# Substitutions in a minibinder designed against SecB

The target was the protein-export chaperone SecB from Weissella confusa.

Target sequence: MAVINFLDYQLTGLKYEKNYDFLEREDGNVGYEPVFNYSVSNTDYEKKLYEVKVSVGINATEFPFVVSVDLVAQFNFDSENPDDNFEDFLPNALAIVFPYLRSAVSQLSLMSNEYSALQFPTVNLYQLIQQNKNN

Starting binder sequence: SDDDIYIELLDYEEEDGFAYADYYVEYKGKPYRAVAYAEEKDDYVAYMIALSENADEFPVPNGEIKMLNEKIPKGKAKSLEDVVAEFVRRQ

Computed backbone of the complex, before any changes:
Amino acid sequence: MAVINFLDYQLTGLKYEKNYDFLEREDGNVGYEPVFNYSVSNTDYEKKLYEVKVSVGINATEFPFVVSVDLVAQFNFDSENPDDNFEDFLPNALAIVFPYLRSAVSQLSLMSNEYSALQFPTVNLYQLIQQNKNN
Amino acid sequence: SDDDIYIELLDYEEEDGFAYADYYVEYKGKPYRAVAYAEEKDDYVAYMIALSENADEFPVPNGEIKMLNEKIPKGKAKSLEDVVAEFVRRQ
Repeated sequence: MAVINFLDYQLTGLKYEKNYDFLEREDGNVGYEPVFNYSVSNTDYEKKLYEVKVSVGINATEFPFVVSVDLVAQFNFDSENPDDNFEDFLPNALAIVFPYLRSAVSQLSLMSNEYSALQFPTVNLYQLIQQNKNN
Repeated sequence: SDDDIYIELLDYEEEDGFAYADYYVEYKGKPYRAVAYAEEKDDYVAYMIALSENADEFPVPNGEIKMLNEKIPKGKAKSLEDVVAEFVRRQ
């Protein structure tokens, strides 16, 4: 059995900026493509501590604003199998923090008092990780 | 027995063969919170479950999160709820 202890997280970067080049059209908006990045590092080998950094953002000219959120999370990893490593469970760790990331994006976009809170589906983040898992 | 478990769906998303669910669960007087994912493949469904004993907020800092990664052949396919219930019963 593998066990992840989620220790804490911090929002390390929050950005909102209106896109003054955006032209609103009557036919509505087309979709947008979020940029998603993550990395993992072992911060203490003997204590089995890991740090997971996640960033998500929208910076497209066809979207009314730029938004980005940077999050860092700390984990402890323990497994009965000595061949297991935290990197094999990185999708699980990212799934644990996705709700916080989604909430931060929604709150940040809502604070503009101009646009509805941006809600991107949690399942889309999971899709991106699974598509990159074997790369 | 299944009659001793309570499961409440708190959130659900689904797209293009992927699903996400957030469950509140009670089993033998203990509360749980489960975040569950499913991905449909050609021959199987892959499930990923993260289970915490803190039912009010998930994930909770400084908390143990138990993980299940399981691949189930499509001929034996289960709902996300059933996979979560089975994982909670193992606790």

All structures and outcomes were computed, with each effect inferred by comparing predicted interfaces, and none was measured.

## F18->E and E57->I

F18->E with E57->I versus the template (the best binder so far): predicted binding favored the template. Binder F18, on strand 2, had packed against target V123, Y126, Q127 and Q130, whereas loop residue E57 only grazed target Y100. The mutant could not be placed reliably. Replacing a well-packed ring with a charge was the likelier cause, although the substitutions were not separated.

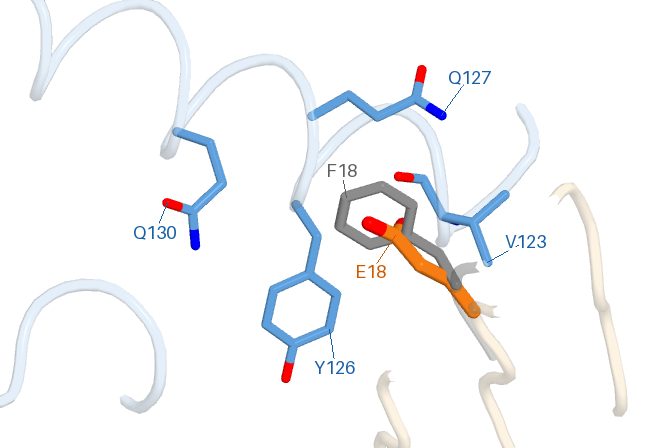
F18->E near target V123, Y126, Q127 and Q130, with the old side chain gray, the new one orange and target residues blue. Only one of the repeated predictions is pictured each time, with dashes for its possible hydrogen bonds; the text follows the consensus of the predictions, so the two can differ.

## E15->K

Against the target, the E15->K mutant was predicted to perform worse than the template. Binder E15, on strand 1, had formed a hydrogen bond with target N124. Lysine reverses the charge and cannot accept such a bond, which may explain why no dependable pose emerged.

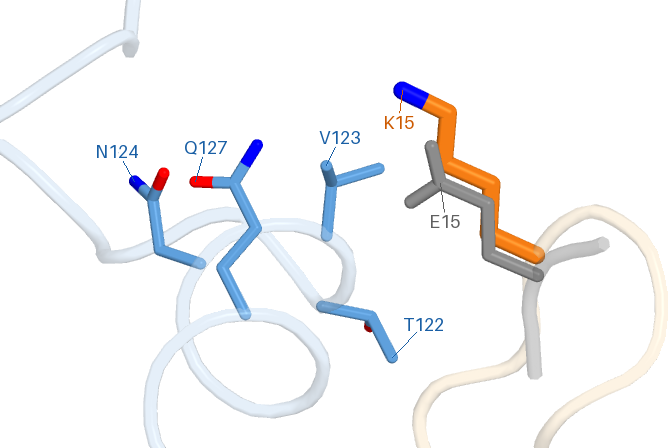
E15->K with target T122, V123, N124 and Q127.

## P59->A and N69->Q

The prediction for P59->A with N69->Q was reduced binding. Binder P59, in a loop, had rested on target F6, I96 and Y100, with a backbone hydrogen bond to Y100. Binder N69, on strand 5, had hydrogen-bonded to target N92. Alanine offers less surface and rigidity than proline, and glutamine moves the amide outward. Either could have left the mutant's position uncertain.

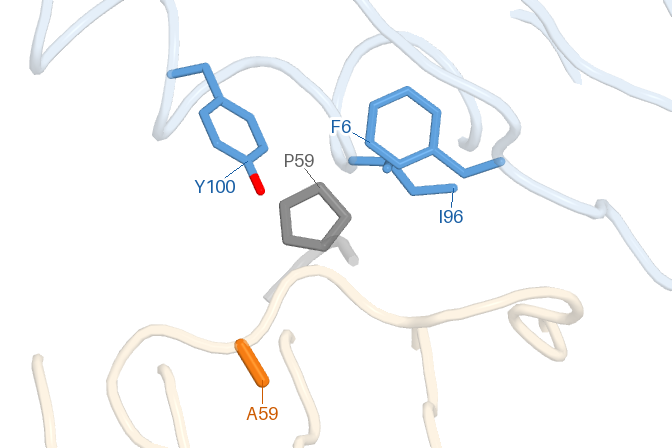
P59->A, laid onto the template's pose, with target F6, I96 and Y100.

## M67->K

Between M67->K and the template, the predicted advantage lay with the template. Binder M67, on strand 5, had packed against target I4 and N92. The mutant had no well-defined binding mode. Lysine resembles methionine in length, but its charge was probably unwelcome beside the nonpolar I4.

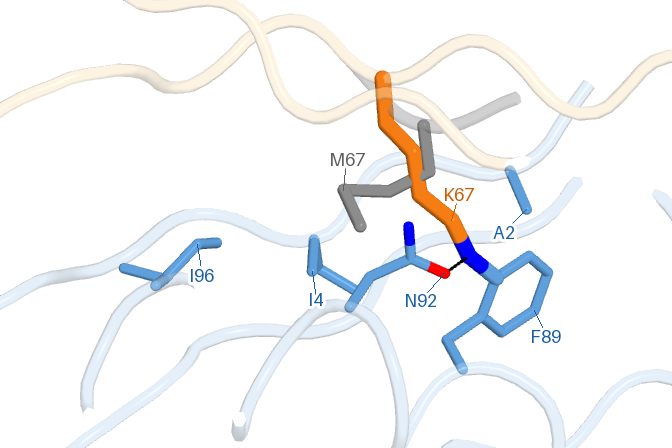
M67->K with target A2, I4, F89, N92 and I96.

## E15->F

The E15->F mutant was expected to bind less well than the template. An aromatic ring could not reproduce the hydrogen bond from binder E15 to target N124, and the complex was again modelled without confidence. Together with the lysine result, this suggested a preference for a hydrogen-bond acceptor here.

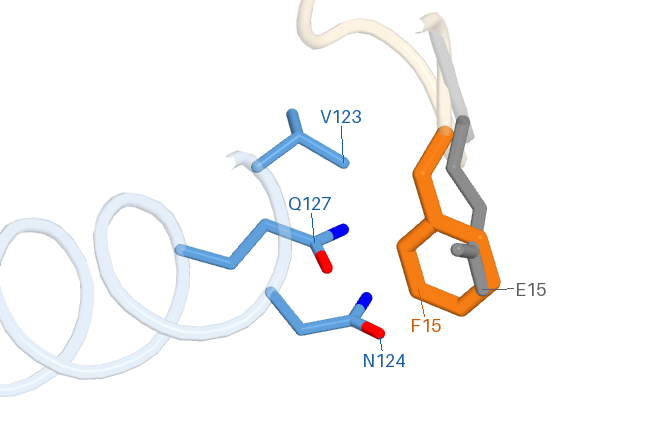
E15->F, laid onto the template's pose, with target V123, N124 and Q127.

## V60->L and P61->A

V60->L with P61->A had essentially no predicted effect on binding, and the template was retained. In this binder loop, V60 had only brushed target F6 and Y100, whereas L60 made a backbone hydrogen bond to Y100. A61 gave up the proline's packing on target D8. Binder P59 traded target F6 and I96 for P99, and binder E39 lost its packing on target Q130. Gains and losses apparently balanced.

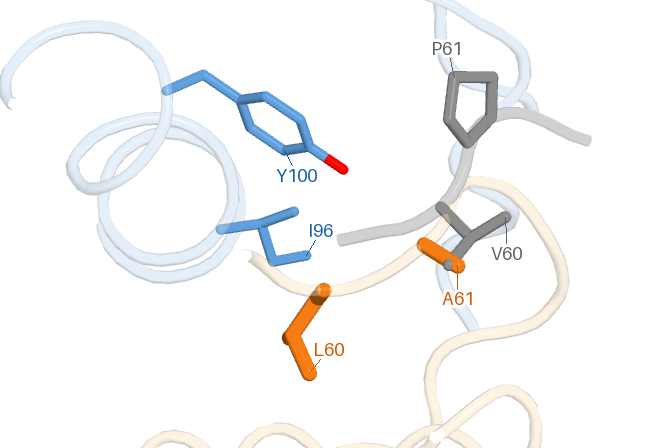
V60->L and P61->A, with the template laid onto the new pose, beside target I96 and Y100.

## E64->L

In predicted binding, E64->L lost to the template. Binder E64 lay against target V3, within the stretch of strand 5 that paired with the target's N-terminal strand. Leucine might seem a natural partner for valine, yet no trustworthy pose was obtained. The contacts did not explain this result.

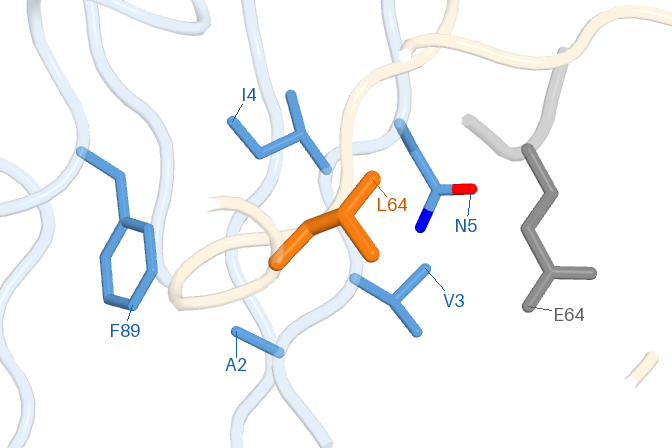
E64->L, laid onto the template's pose, with target A2, V3, I4, N5 and F89.

## I65->M

The I65->M mutant was predicted to perform on par with the template and was not carried forward. On binder strand 5, methionine kept the backbone hydrogen bond to target I4 and the packing on I96, but lost F6. The pose shifted, with binder F18 gaining target T122 and N124, and binder E13 bonding anew to T122 while leaving P121 and V123. The position seemed to tolerate another nonpolar side chain.

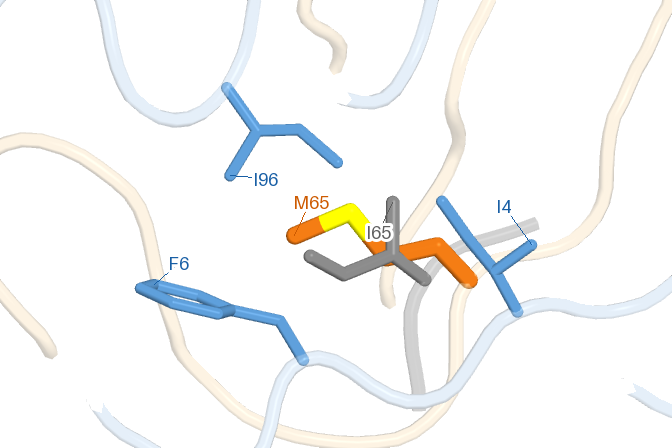
I65->M with target I4, F6 and I96.

## A19->P and Y20->A

A19->P with Y20->A was predicted to weaken binding. On binder strand 2, A19 had made only marginal contact with target V123, while Y20 packed on T122. The mutant's placement was unresolved. Proline lacks the backbone NH used in sheet pairing, and alanine removes the ring, so either a distorted strand or lost packing could have been responsible.

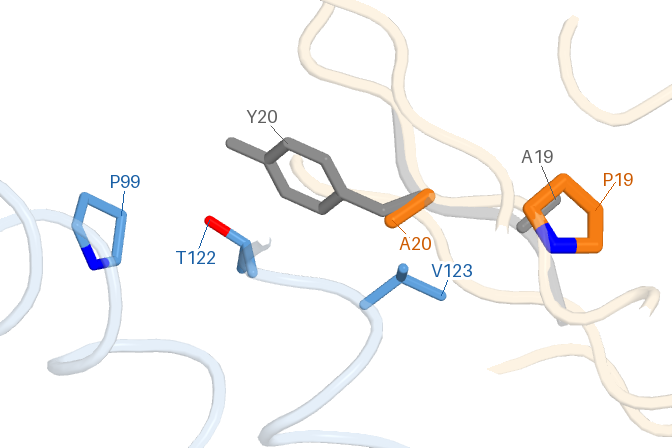
A19->P and Y20->A, laid onto the template's pose, with target P99, T122 and V123.

## Y37->F

Y37->F versus the template: predicted binding favored the mutant, which became the new template. On binder strand 3, phenylalanine packed against target A95, T122 and Y126, as tyrosine had. Removing the hydroxyl may have spared the cost of burying a polar group against these helical residues.

Elsewhere, binder E39 gained a hydrogen bond to target Q130, binder P59 reached target P99, and binder Y20 replaced F18 against target V123. The salt bridge between binder D11 and target R102 disappeared, suggesting that it was dispensable.

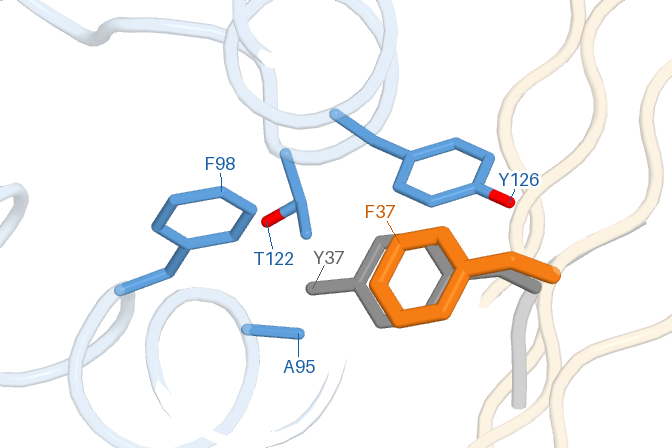
Y37->F with target A95, F98, T122 and Y126.

## A50->N and K66->R

Against the target, the mutant carrying A50->N and K66->R was predicted to perform far better than the template, and it took over that role. Binder A50, on strand 4, had made no lasting contact. N50 packed on target N92 and hydrogen-bonded to both its side chain and its backbone, as suits an amide that can donate and accept.

On strand 5, binder K66 had touched target M1, whereas R66 had no persistent partner. Neighboring M67 extended its packing to target A2 and V3. The contacts pointed to N50 as the main contributor, but neither substitution was tested alone.

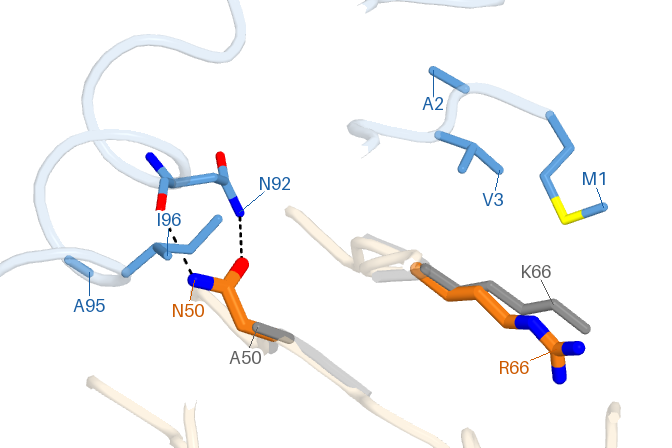
A50->N and K66->R with target M1, A2, V3, N92, A95 and I96.

## M48->W and I49->N

The prediction for M48->W with I49->N was a large loss of binding. On binder strand 4, M48 had packed on target P91, N92 and Y126, and tryptophan kept P91 and N92 but lost Y126. Position 49 stayed at the fringe of target N92. Binder F37 also lost target F98 and T122. The bulky indole may have disturbed the local fit, or asparagine may have destabilized the strand.

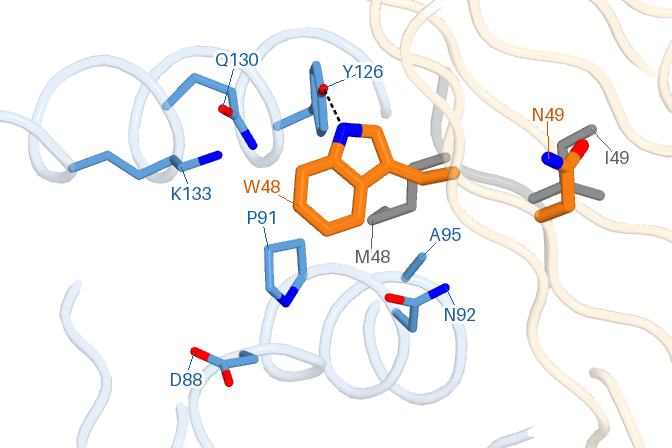
M48->W and I49->N with target D88, P91, N92, A95, Y126, Q130 and K133.

## E13->L and Y20->F

Comparing E13->L plus Y20->F with the template gave the template a large predicted advantage. Binder E13, on strand 1, had packed on target P121, T122 and V123 and hydrogen-bonded to the backbone of T122 and V123. Leucine kept some packing but could not form those bonds. Binder F20 retained target T122 and lost V123.

Binder E15 also lost its bond to target N124, binder F18 left target Q127 and Q130, and binder K41 approached the like-charged target K133. Losing the carboxylate plausibly loosened this region, although F20 may have contributed.

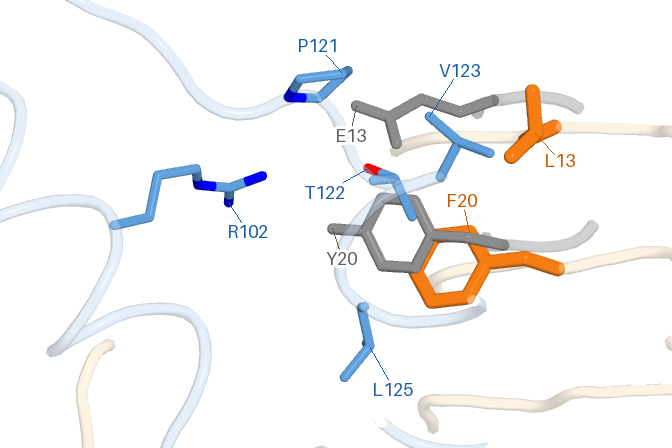
E13->L and Y20->F with target R102, P121, T122, V123 and L125.

## Y20->F and V60->S

The mutant combining Y20->F and V60->S was predicted to perform worse than the template. Binder F20 again kept target T122 without V123, while loop residue S60 skimmed target F6 and Y100 as valine had. Binder F18 picked up target V123, but binder F37 lost target F98. The recurring loss at position 20 hinted that tyrosine fitted better, although an effect of serine on the loop could not be excluded.

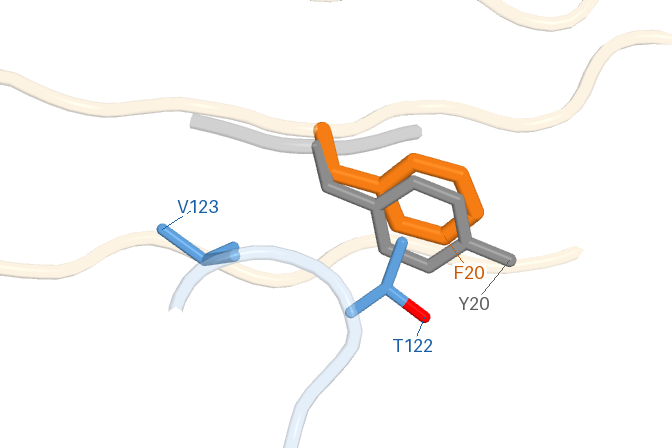
Y20->F with target T122 and V123.

## E39->I and N50->Q

E39->I with N50->Q sharply reduced predicted binding. Binder E39, on strand 3, had packed on and hydrogen-bonded to target Q130, whereas isoleucine lay against Y126 instead. Binder Q50 kept the bond to the backbone of target N92 but lost the side-chain bond and the packing, perhaps because it was too long. The bond from binder E15 to target N124 also vanished. Both substitutions removed polar contacts, and their shares were unresolved in this mutant.

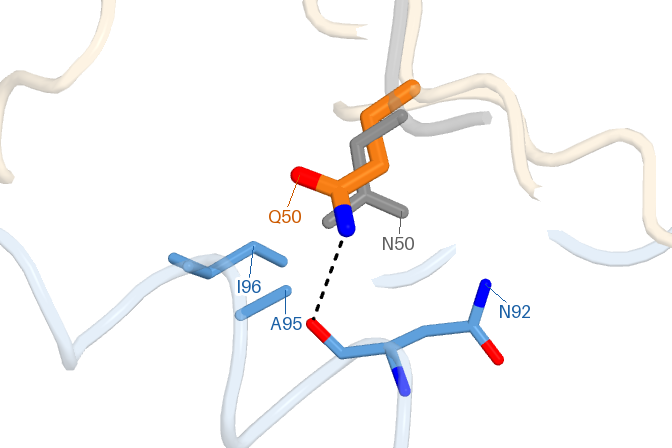
N50->Q with target N92, A95 and I96.

## E13->Q and P61->V

For E13->Q with P61->V versus the template, predicted binding strongly favored the template. Binder Q13 kept its packing on target T122 and the bond to that backbone, but lost P121 and V123. Binder V61 packed on target F6, which the loop proline had only grazed. Binder E15 again released target N124.

A carboxylate can accept bonds from adjacent backbone NH groups through both oxygens, which neither glutamine nor leucine can match. This fitted both position 13 mutants, although each carried a second substitution.

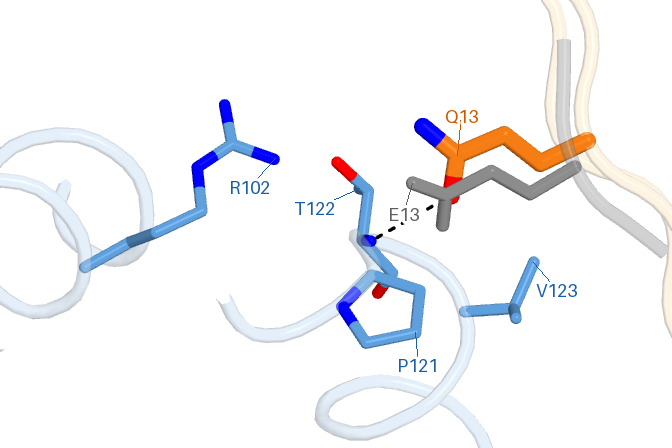
E13->Q with target R102, P121, T122 and V123.

## D16->N

The D16->N mutant was expected to bind about as well as the template, which was kept. Binder D16, in a loop, had lain at the edge of target Q127, and asparagine made no consistent contact. The charge at this peripheral position apparently mattered little.

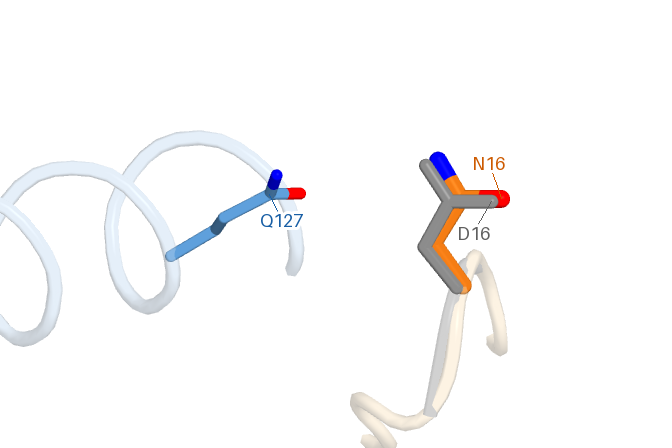
D16->N with target Q127.

## E39->L

The prediction for E39->L was weaker binding. Like isoleucine, leucine at binder position 39 left target Q130 and packed on Y126. Binder K41 formed a hydrogen bond to Q130 instead, but binder E13 lost packing on target P121 and V123, and binder E15 lost its bond to target N124. This single substitution supported the inference that a polar partner for Q130 at position 39 helped hold the neighboring contacts in place.

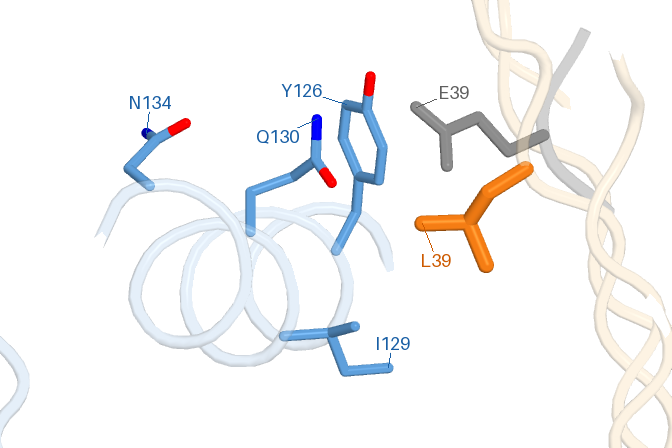
E39->L with target Y126, I129, Q130 and N134.

## The final design

The best design carried Y37->F, A50->N and K66->R. Its interface was modelled with confidence, and its predicted binding was far better than that of the starting binder.

Final binder sequence: SDDDIYIELLDYEEEDGFAYADYYVEYKGKPYRAVAFAEEKDDYVAYMINLSENADEFPVPNGEIRMLNEKIPKGKAKSLEDVVAEFVRRQ

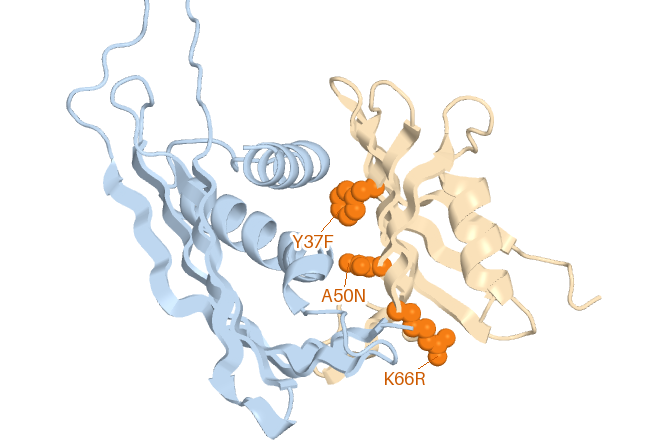
The final complex, with the target pale blue, the binder pale orange and the side chains that differ from the start as orange spheres.

## What the predictions favored against SecB

At the target's N-terminal strand, the favored design paired the backbone of binder N62, G63 and I65 with target I4, F6 and L7. Nonpolar side chains accompanied this pairing, with isoleucine or methionine at binder position 65 against target I96, and M67 against target A2, V3, I4, F89 and N92. Binder P59 covered target F6, I96, P99 and Y100.

Against the target's helices, the predictions favored phenylalanine at binder position 37, packed on A95, F98, T122 and Y126. Binder F18, Y20 and M48 supplied the surrounding packing, although they were only ever substituted alongside another residue.

The favored polar groups were closely matched to their partners. Glutamate suited binder position 13 for the backbone of target T122 and V123, position 15 for N124, and position 39 for Q130. Short amides at binder positions 50 and 69 met target N92. The evidence at 15 and 39 included single substitutions, whereas that at 13, 50 and 69 came only from pairs.

The predictions argued against nonpolar replacements for these glutamates or for E64, and against lysine at 15 or 67. Less directly, they disfavored longer amides at 50 and 69, glutamine at 13, tryptophan at 48 and proline within strand 2. Peripheral loop position 16, and positions 60 and 61 together, tolerated modest changes without predicted gain.